How does a small helical protein hold on to a surface where oily side chains lie among charged ones? Burying the first is favorable, but burying the second without a partner is costly. That is the problem posed by this helical site on the GAF domain of rice ethylene receptor 2.

The target sequence is: DRHTILYTTMVELSKTLELQNCAVWMPSESGSEMILTHQLRQMETEDSNSLSIAMDNPDVLEIKATKDAKVLAADSALGIASRGKLEAGPVAAIRMPMLKASNFKGGTPEVMETSYAILVLVLPEDGSLGWGEEELEIVEVVADQVAVAL

The 63-residue starting binder is: NEDEEEEEEVEEFLERLARWADTSRSARLFYKFMTRLFERFGDDEEFIRLLLRLFRRFLRRRQ

The predicted pose of the binder on its target:
């Protein structure tokens, strides 16, 4: 099962890097916002409302523009929203391209709009890991290969 | 026996990765990640293909 493989891959990445949380943001249907759609670890979040960030937010634009993983600034809106109420350490984000599921429903794919997600990876405040080149390399390899499989 | 060949191929792959794990911290982290994946779904053909692609991609980035 493809979904199970993808989910499990992200879970094991989270364990390997000792992540406190991994949040998935996807563009809204209108394209005006990024919507928090998933979290790998269900932390006691106080965001019972849907969290959203404007598409023109500088952090969102920066992450959309590159395939590289980026360490977010401490005051990043995307990073703060992804942490919730957790005491968190450094945060990184990466763009993950995805195909829309419905673009194969009519037989031949006639419009292949590339969907994407932004993965936000949260390290714990008191952890021993940081976002060094080694940690980012693993994130980039996994995101790239998972995205191709989608 | 194609299923047996794939399992032997994965075992050889993991042994090579374990030897590479001593070469750097990123190799050790990647080895830990790959063995966790293999322990969870080592008999799933789609998963084995993903695992091999991840390894090849990781090696290309390092070399």
């Amino acid at each position: 099962d493809r979904h199970t493989i993808l989910y499990t891959t992200m879970v094991e990445l989270s364990k390997t890097l000792e992540l406190q949380n991994c949040a998935v943001w996807m563009p809204s249907e209108s394209g005006s916002e990024m919507i928090l759609t998933h979290q790998l670890r269900q932390m006691e979040t106080e965001d019972s409302n849907s969290l959203s960030i404007a598409m023109d937010n500088p952090d969102v634009l920066e992450i959309k523009a590159t395939k590289d993983a980026k360490v977010l600034a401490a005051d990043s809106a995307l990073g703060i929203a992804s942490r919730g109420k957790l005491e968190a350490g450094p945060v990184a984000a990466i763009r993950m391209p995805m195909l829309k599921a419905s673009n194969f429903k009519g037989g031949t794919p006639e419009v292949m709009e590339t969907s994407y997600a932004i993965l936000v990876l949260v390290l714990p405040e008191d952890g021993s890991l940081g976002w060094g080149e080694e940690e980012l390399e693993i994130v980039e390899v996994v995101a790239d290969q998972v995205a191709v499989a989608l | 026996n194609e299923d047996e060949e794939e399992e032997e191929e994965v075992e050889e792959f993991l042994e090579r990765l374990a030897r590479w794990a001593d070469t750097s911290r990123s190799a050790r982290l990647f080895y830990k990640f790959m063995t966790r994946l293999f322990e969870r779904f080592g008999d799933d053909e789609e998963f084995i293909r993903l695992l091999l692609r991840l390894f090849r991609r990781f090696l290309r980035r390092r070399q």

All structures and binding changes here are computational predictions, not laboratory observations. Each trial is compared with the reference, the best design up to that point.

## Trial 1: position 41

F41S replaces a phenylalanine in the binder's second helix. Its original contacts are unknown, because the starting design cannot be placed reliably on the target. Is the predicted effect on affinity positive, negative or null?

Positive, and large. The binder now settles into place, although S41 has no lasting contact with the target. The likely benefit is the removal of an obstructing ring. F41S enters the reference.

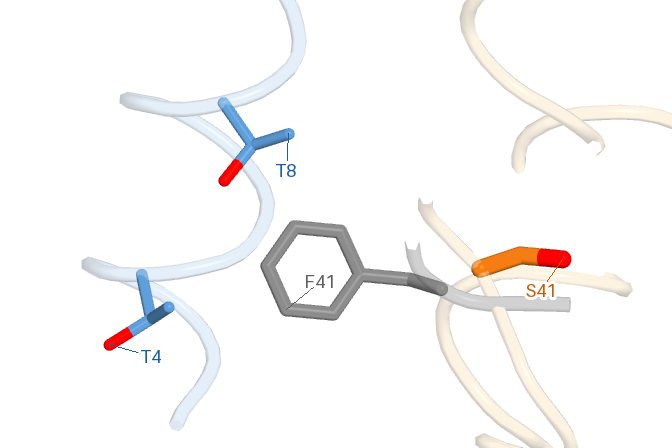
F41S near target T4 and T8, with the old side chain in gray, the new one in orange and target residues in blue. Throughout, dashed lines are the polar contacts of just the one model drawn; the description keeps to bonds found in a majority of the models.

## Trial 2: position 40

Binder R40 lies against target T8 and E12, forming a salt bridge with the latter. If we introduce R40Q, should we expect improvement?

No, expect no meaningful change. Glutamine gives up the bridge but still touches both residues, suggesting that the charge pair adds little. The reference keeps R40.

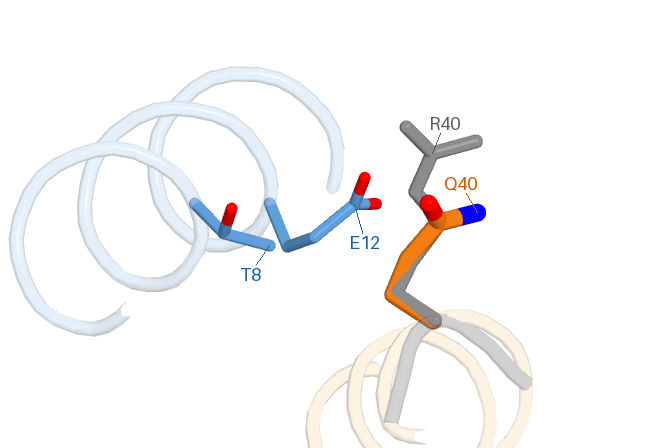
R40Q beside target T8 and E12.

## Trial 3: positions 37 and 40

L37A and R40S shorten two binder side chains. L37 rests on target T8, T9 and E12, and R40 shares T8 and E12. How does this variant compare with the reference in predicted binding?

Far behind it, with no dependable docked arrangement. Trimming both probably leaves this patch too thinly covered, though their separate costs are unknown. Neither is kept.

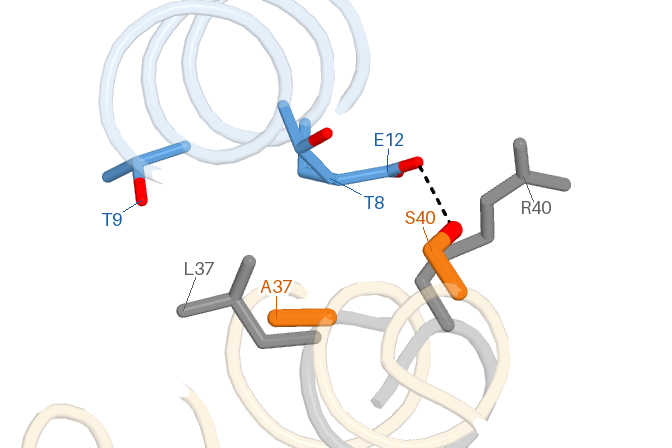
L37A and R40S beside target T8, T9 and E12.

## Trial 4: positions 54 and 57

L54I and R57S alter the binder's third helix. L54 touches target V141, V142 and Q145, while R57 touches V141 and Q145 and pairs with D144. Is binding preserved in the model?

Yes, essentially. Both new residues reach only Q145, but binder F33 picks up target I138 and binder R61 picks up V141, perhaps compensating. The bridge to D144 seems dispensable. The reference stands.

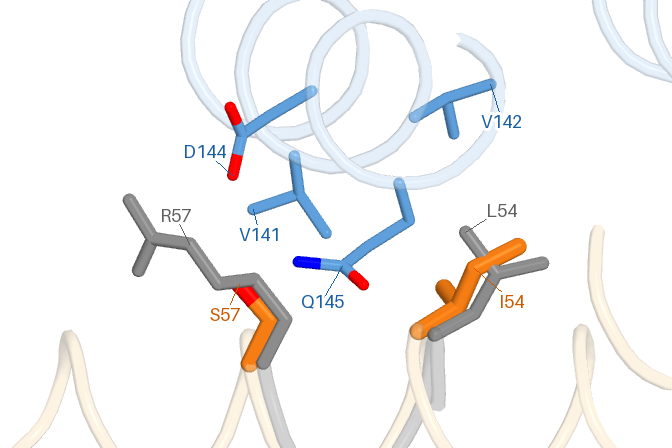
L54I and R57S beside target V141, V142, D144 and Q145.

## Trial 5: positions 40, 41 and 50

R40Q returns with S41Y and L50F. In the reference, R40 meets target T8 and E12, S41 is free, and L50 touches target Q145. Do the predictions say to avoid this combination?

Yes, modelled binding drops sharply. Q40 hydrogen-bonds to target E12 and Y41 to T8, while F50 spreads across I5, T9, Q145, V146 and A149. More contact is evidently no guarantee of a better fit. R40Q was neutral alone, so suspicion falls on the two rings. All three are discarded.

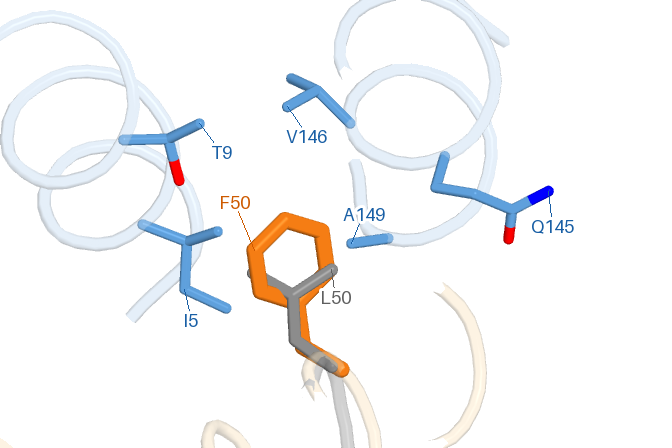
L50F among target I5, T9, Q145, V146 and A149.

## Trial 6: positions 26, 54 and 55

Here S26K accompanies L54I and F55Y. Binder S26 touches target E134 and hydrogen-bonds to E137, L54 covers V141, V142 and Q145, and F55 has no regular target partner. Which way does predicted affinity move?

Neither way, to any real degree. K26 forms a salt bridge with E137, I54 retains only Q145, and Y55 stays off the target. Gains and losses may cancel, and the reference is unchanged.

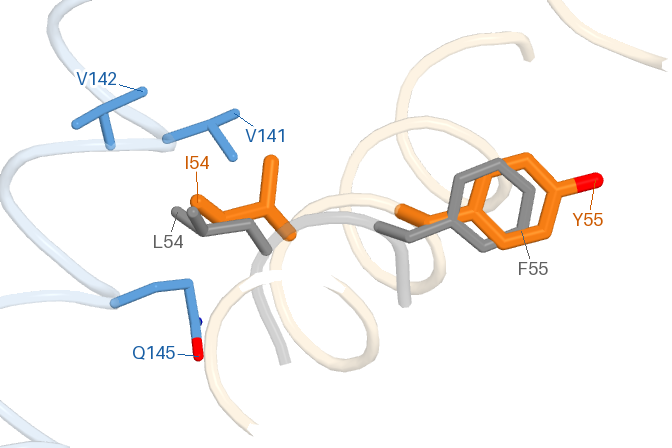
L54I and F55Y, with target V141, V142 and Q145.

## Trial 7: position 43

D43N removes a charge from a binder loop residue that makes no sustained target contact. Should we expect tighter binding?

No, expect much the same. N43 also stays clear of the target, which probably explains why the charge matters little. It is not adopted.

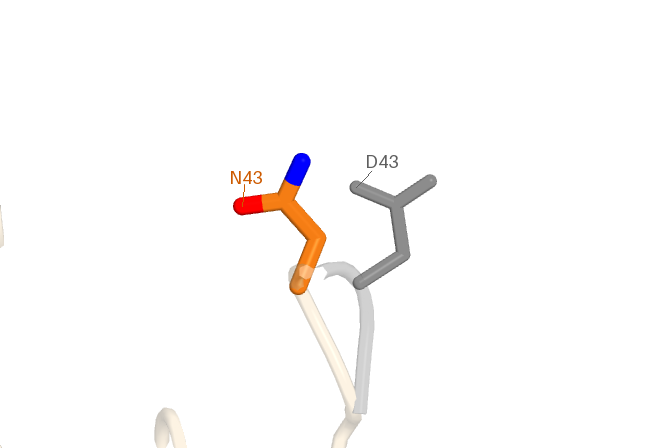
D43N, with no target residue close enough to draw.

## Trial 8: positions 26, 46 and 61

The substitutions are S26E, E46D and R61Q. Binder S26 hydrogen-bonds to target E137, E46 grazes target R2 and I5, and R61 forms salt bridges with E137 and E140. Where does the model place this variant against the reference?

Behind it. E26 brings a negative charge close to E137, Q61 loses both bridges, and D46 only brushes the target. Repulsion and lost charge pairing are plausible causes, but cannot be separated. None carries forward.

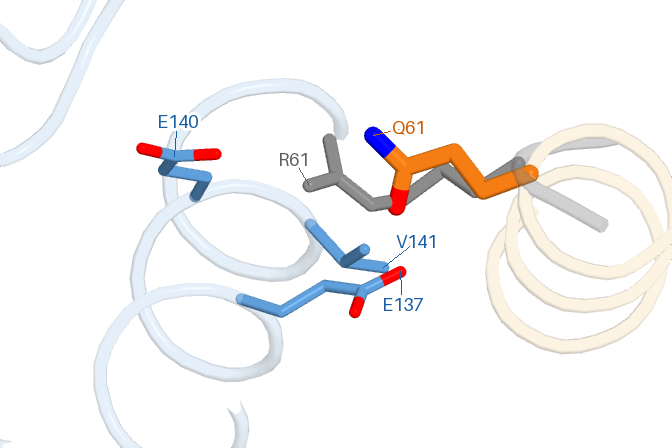
R61Q beside target E137, E140 and V141.

## Trial 9: positions 41 and 62

S41Y is now paired with R62N. Binder S41 makes no steady contact, whereas R62 forms a salt bridge with target E137. Does predicted binding hold up?

No, it is greatly reduced. Y41 presses on target T8, and N62 trades the bridge for a hydrogen bond. Every design with a ring at 41 has fared badly, which suggests crowding, though the lost charge may contribute. Both are dropped.

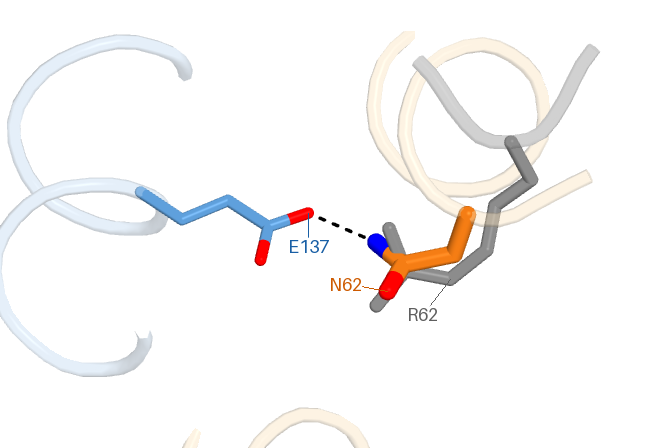
R62N beside target E137.

## Trial 10: positions 25, 30 and 61

R25K, F30Y and R61K are all chemically conservative. Binder R25 pairs with target E134 and E135, F30 rests on I138, and R61 pairs with E137 and E140. Is this a set to avoid, according to the model?

Yes, predicted binding collapses, leaving no reliable placement. The tyrosine hydroxyl may be unwelcome near oily I138, or the lysines may bridge less well, but no single culprit is established. The reference stays.

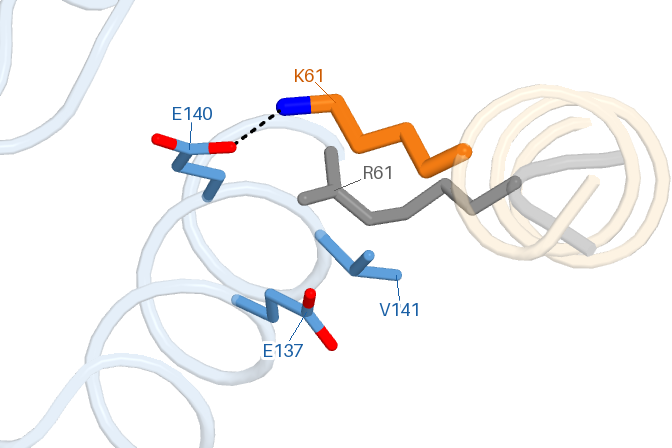
R61K near target E137, E140 and V141.

## Trial 11: positions 26 and 50

S26K and L50F come together, replacing the serine by target E134 and E137 and the leucine on Q145. Is the computed effect on affinity positive, negative or null?

Strongly negative. K26 bridges to E137, but binder R61 loses its own bridge there. F50 touches Q145 and again reaches toward the target's first helix, at I5, L6 and T9. Either change could be unsettling the fit, and neither is retained.

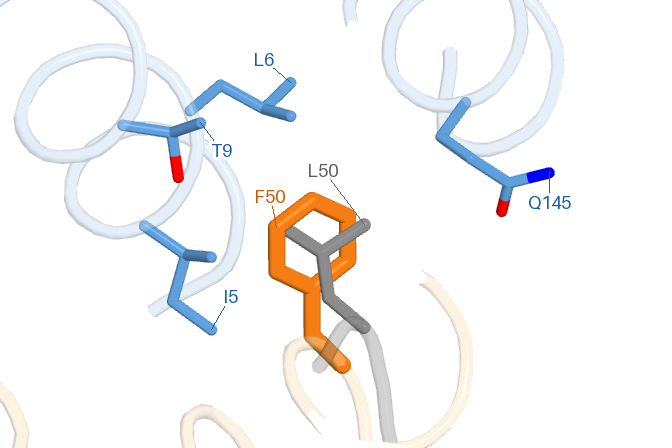
L50F among target I5, L6, T9 and Q145.

## Trial 12: positions 37 and 50

This time L50F comes with L37I. Binder L37 covers target T8, T9 and E12, and L50 touches Q145. Should we expect the pair to improve binding?

Yes, improvement is expected. I37 touches only E12, and F50 sits on Q145 and V146 without reaching I5 or T9. Binder F33 gains target T9 and I138, and F30 gains E137. Isoleucine may let the neighboring rings settle differently, so the value of F50 appears to depend on its surroundings. Both substitutions join the reference.

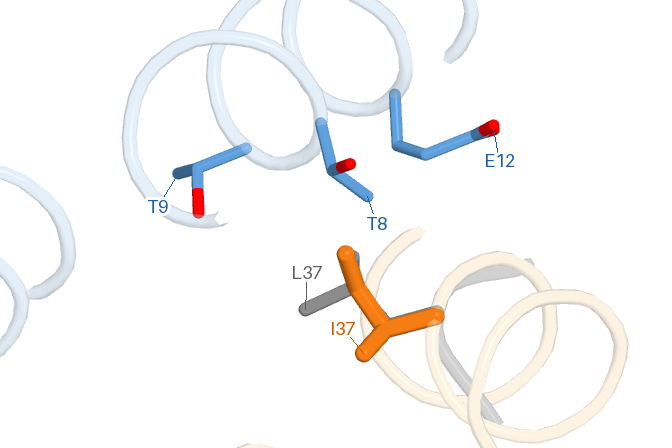
L37I beside target T8, T9 and E12.

## Trial 13: position 26

S26K is now tested alone, replacing the serine that hydrogen-bonds to target E137. How does its predicted binding stack up against the reference?

It falls behind. K26 makes a salt bridge with E137, but binder R62 loses its bridge and F30 its contact with that same residue. Lysine probably competes for an already occupied partner, which would also explain why it brought no gain earlier. S26 stays.

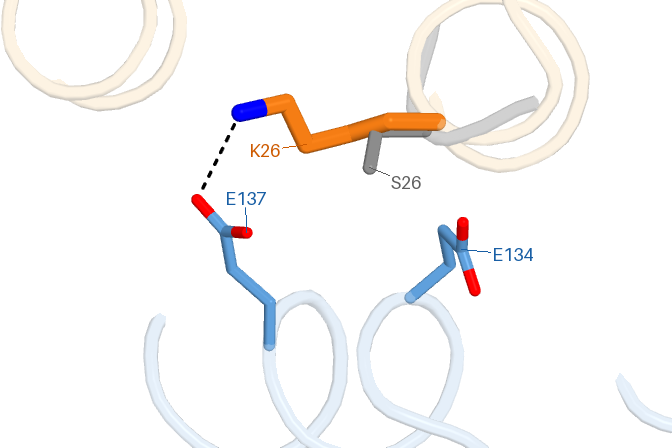
S26K beside target E134 and E137.

## Trial 14: position 29

L29M replaces a binder leucine nestled against target E134, E135 and I138. Is modelled binding preserved?

No, it is reduced. M29 keeps both glutamates and reaches target T16, but lets go of I138. Elsewhere, binder R53 loses its hydrogen bond to Q145. Branched leucine seems to fill this spot better than flexible methionine, and it remains.

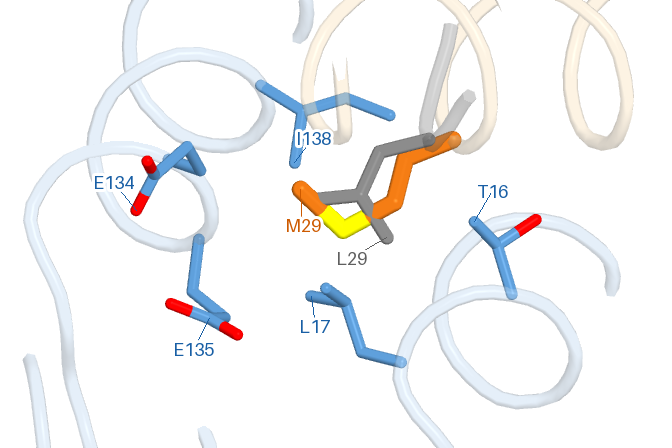
L29M among target T16, L17, E134, E135 and I138.

## Trial 15: positions 26, 47 and 61

Consider S26R, F47H and R61Y. Binder S26 hydrogen-bonds to target E137, F47 lies on I5 and T8, and R61 touches V141 while bridging to E137 and E140. Do the predictions warn against these substitutions?

Yes, expected binding falls steeply, and the model finds no convincing complex. Crowding at 26, a more polar ring at 47 and lost charge at 61 could each contribute. The reference is untouched.

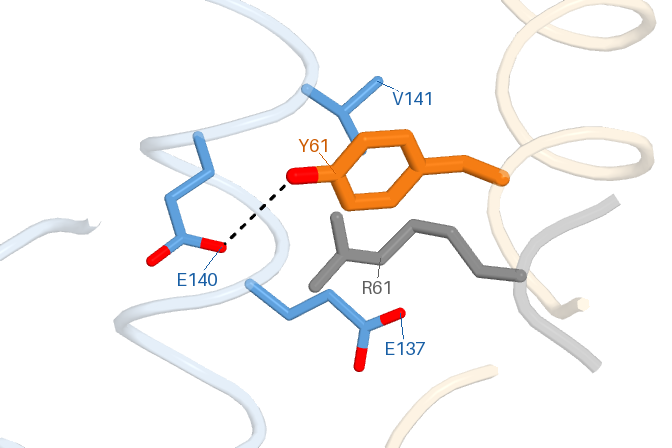
R61Y near target E137, E140 and V141.

## Trial 16: positions 25, 35 and 54

R25K, T35A and L54I are combined. Binder R25 bridges to target E134 and E135, T35 has no consistent target contact, and L54 covers V141, V142 and Q145. What is the predicted effect on affinity?

Positive. K25 keeps the E135 bridge, A35 stays off the target, and I54 holds all three of leucine's contacts. Binder L29 and K32 newly engage target T16, the latter through a backbone hydrogen bond. Alanine may steady the helix, but the credit cannot be assigned to one substitution. All three are kept.

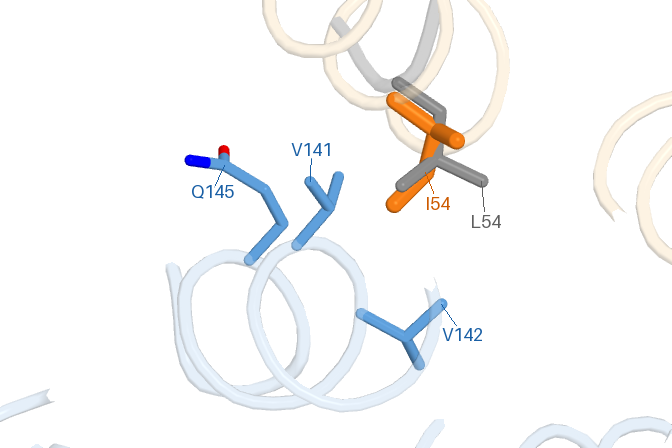
L54I against target V141, V142 and Q145.

## What the target asks of a binder

The best design carries R25K, T35A, L37I, F41S, F50 in place of L50, and L54I, and is predicted to bind far better than the start.

Its sequence is: NEDEEEEEEVEEFLERLARWADTSKSARLFYKFMARIFERSGDDEEFIRFLLRIFRRFLRRRQ

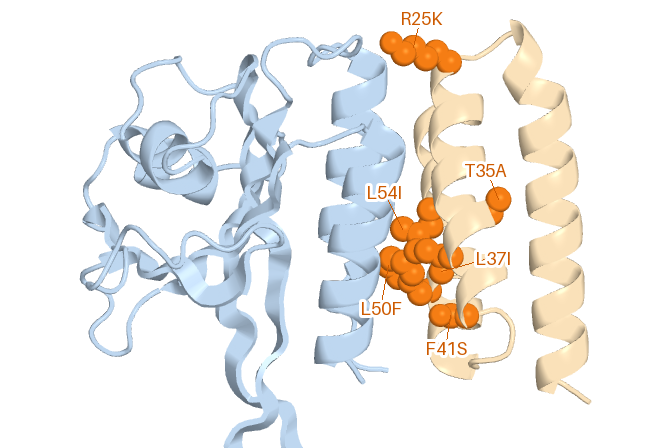
The final complex, with the target in pale blue, the binder in pale orange and side chains that differ from the start as orange spheres.

The predictions favor a hydrophobic center, with binder L29, F30 and F33 gathered around target I138, and F33 also spanning T9, L13, T16 and V142. Binder I54 covers target V141 and V142, F47 covers I5 and T8, and F50 sits on Q145 and V146, a ring that succeeds only in designs with I37.

Along the target's acidic edge, they favor positive side chains, with binder K25 facing E135, R61 facing E137 and E140, and R62 facing E137. Binder position 26 does best as a small hydrogen-bonding serine. The salt bridges from binder positions 40 and 57 look less important.

The modelled results argue against a ring at binder position 41, a charged residue at 26, methionine at 29, and shortening 37 and 40 together. A new contact deserves a place only when the contacts around it do not pay too high a price.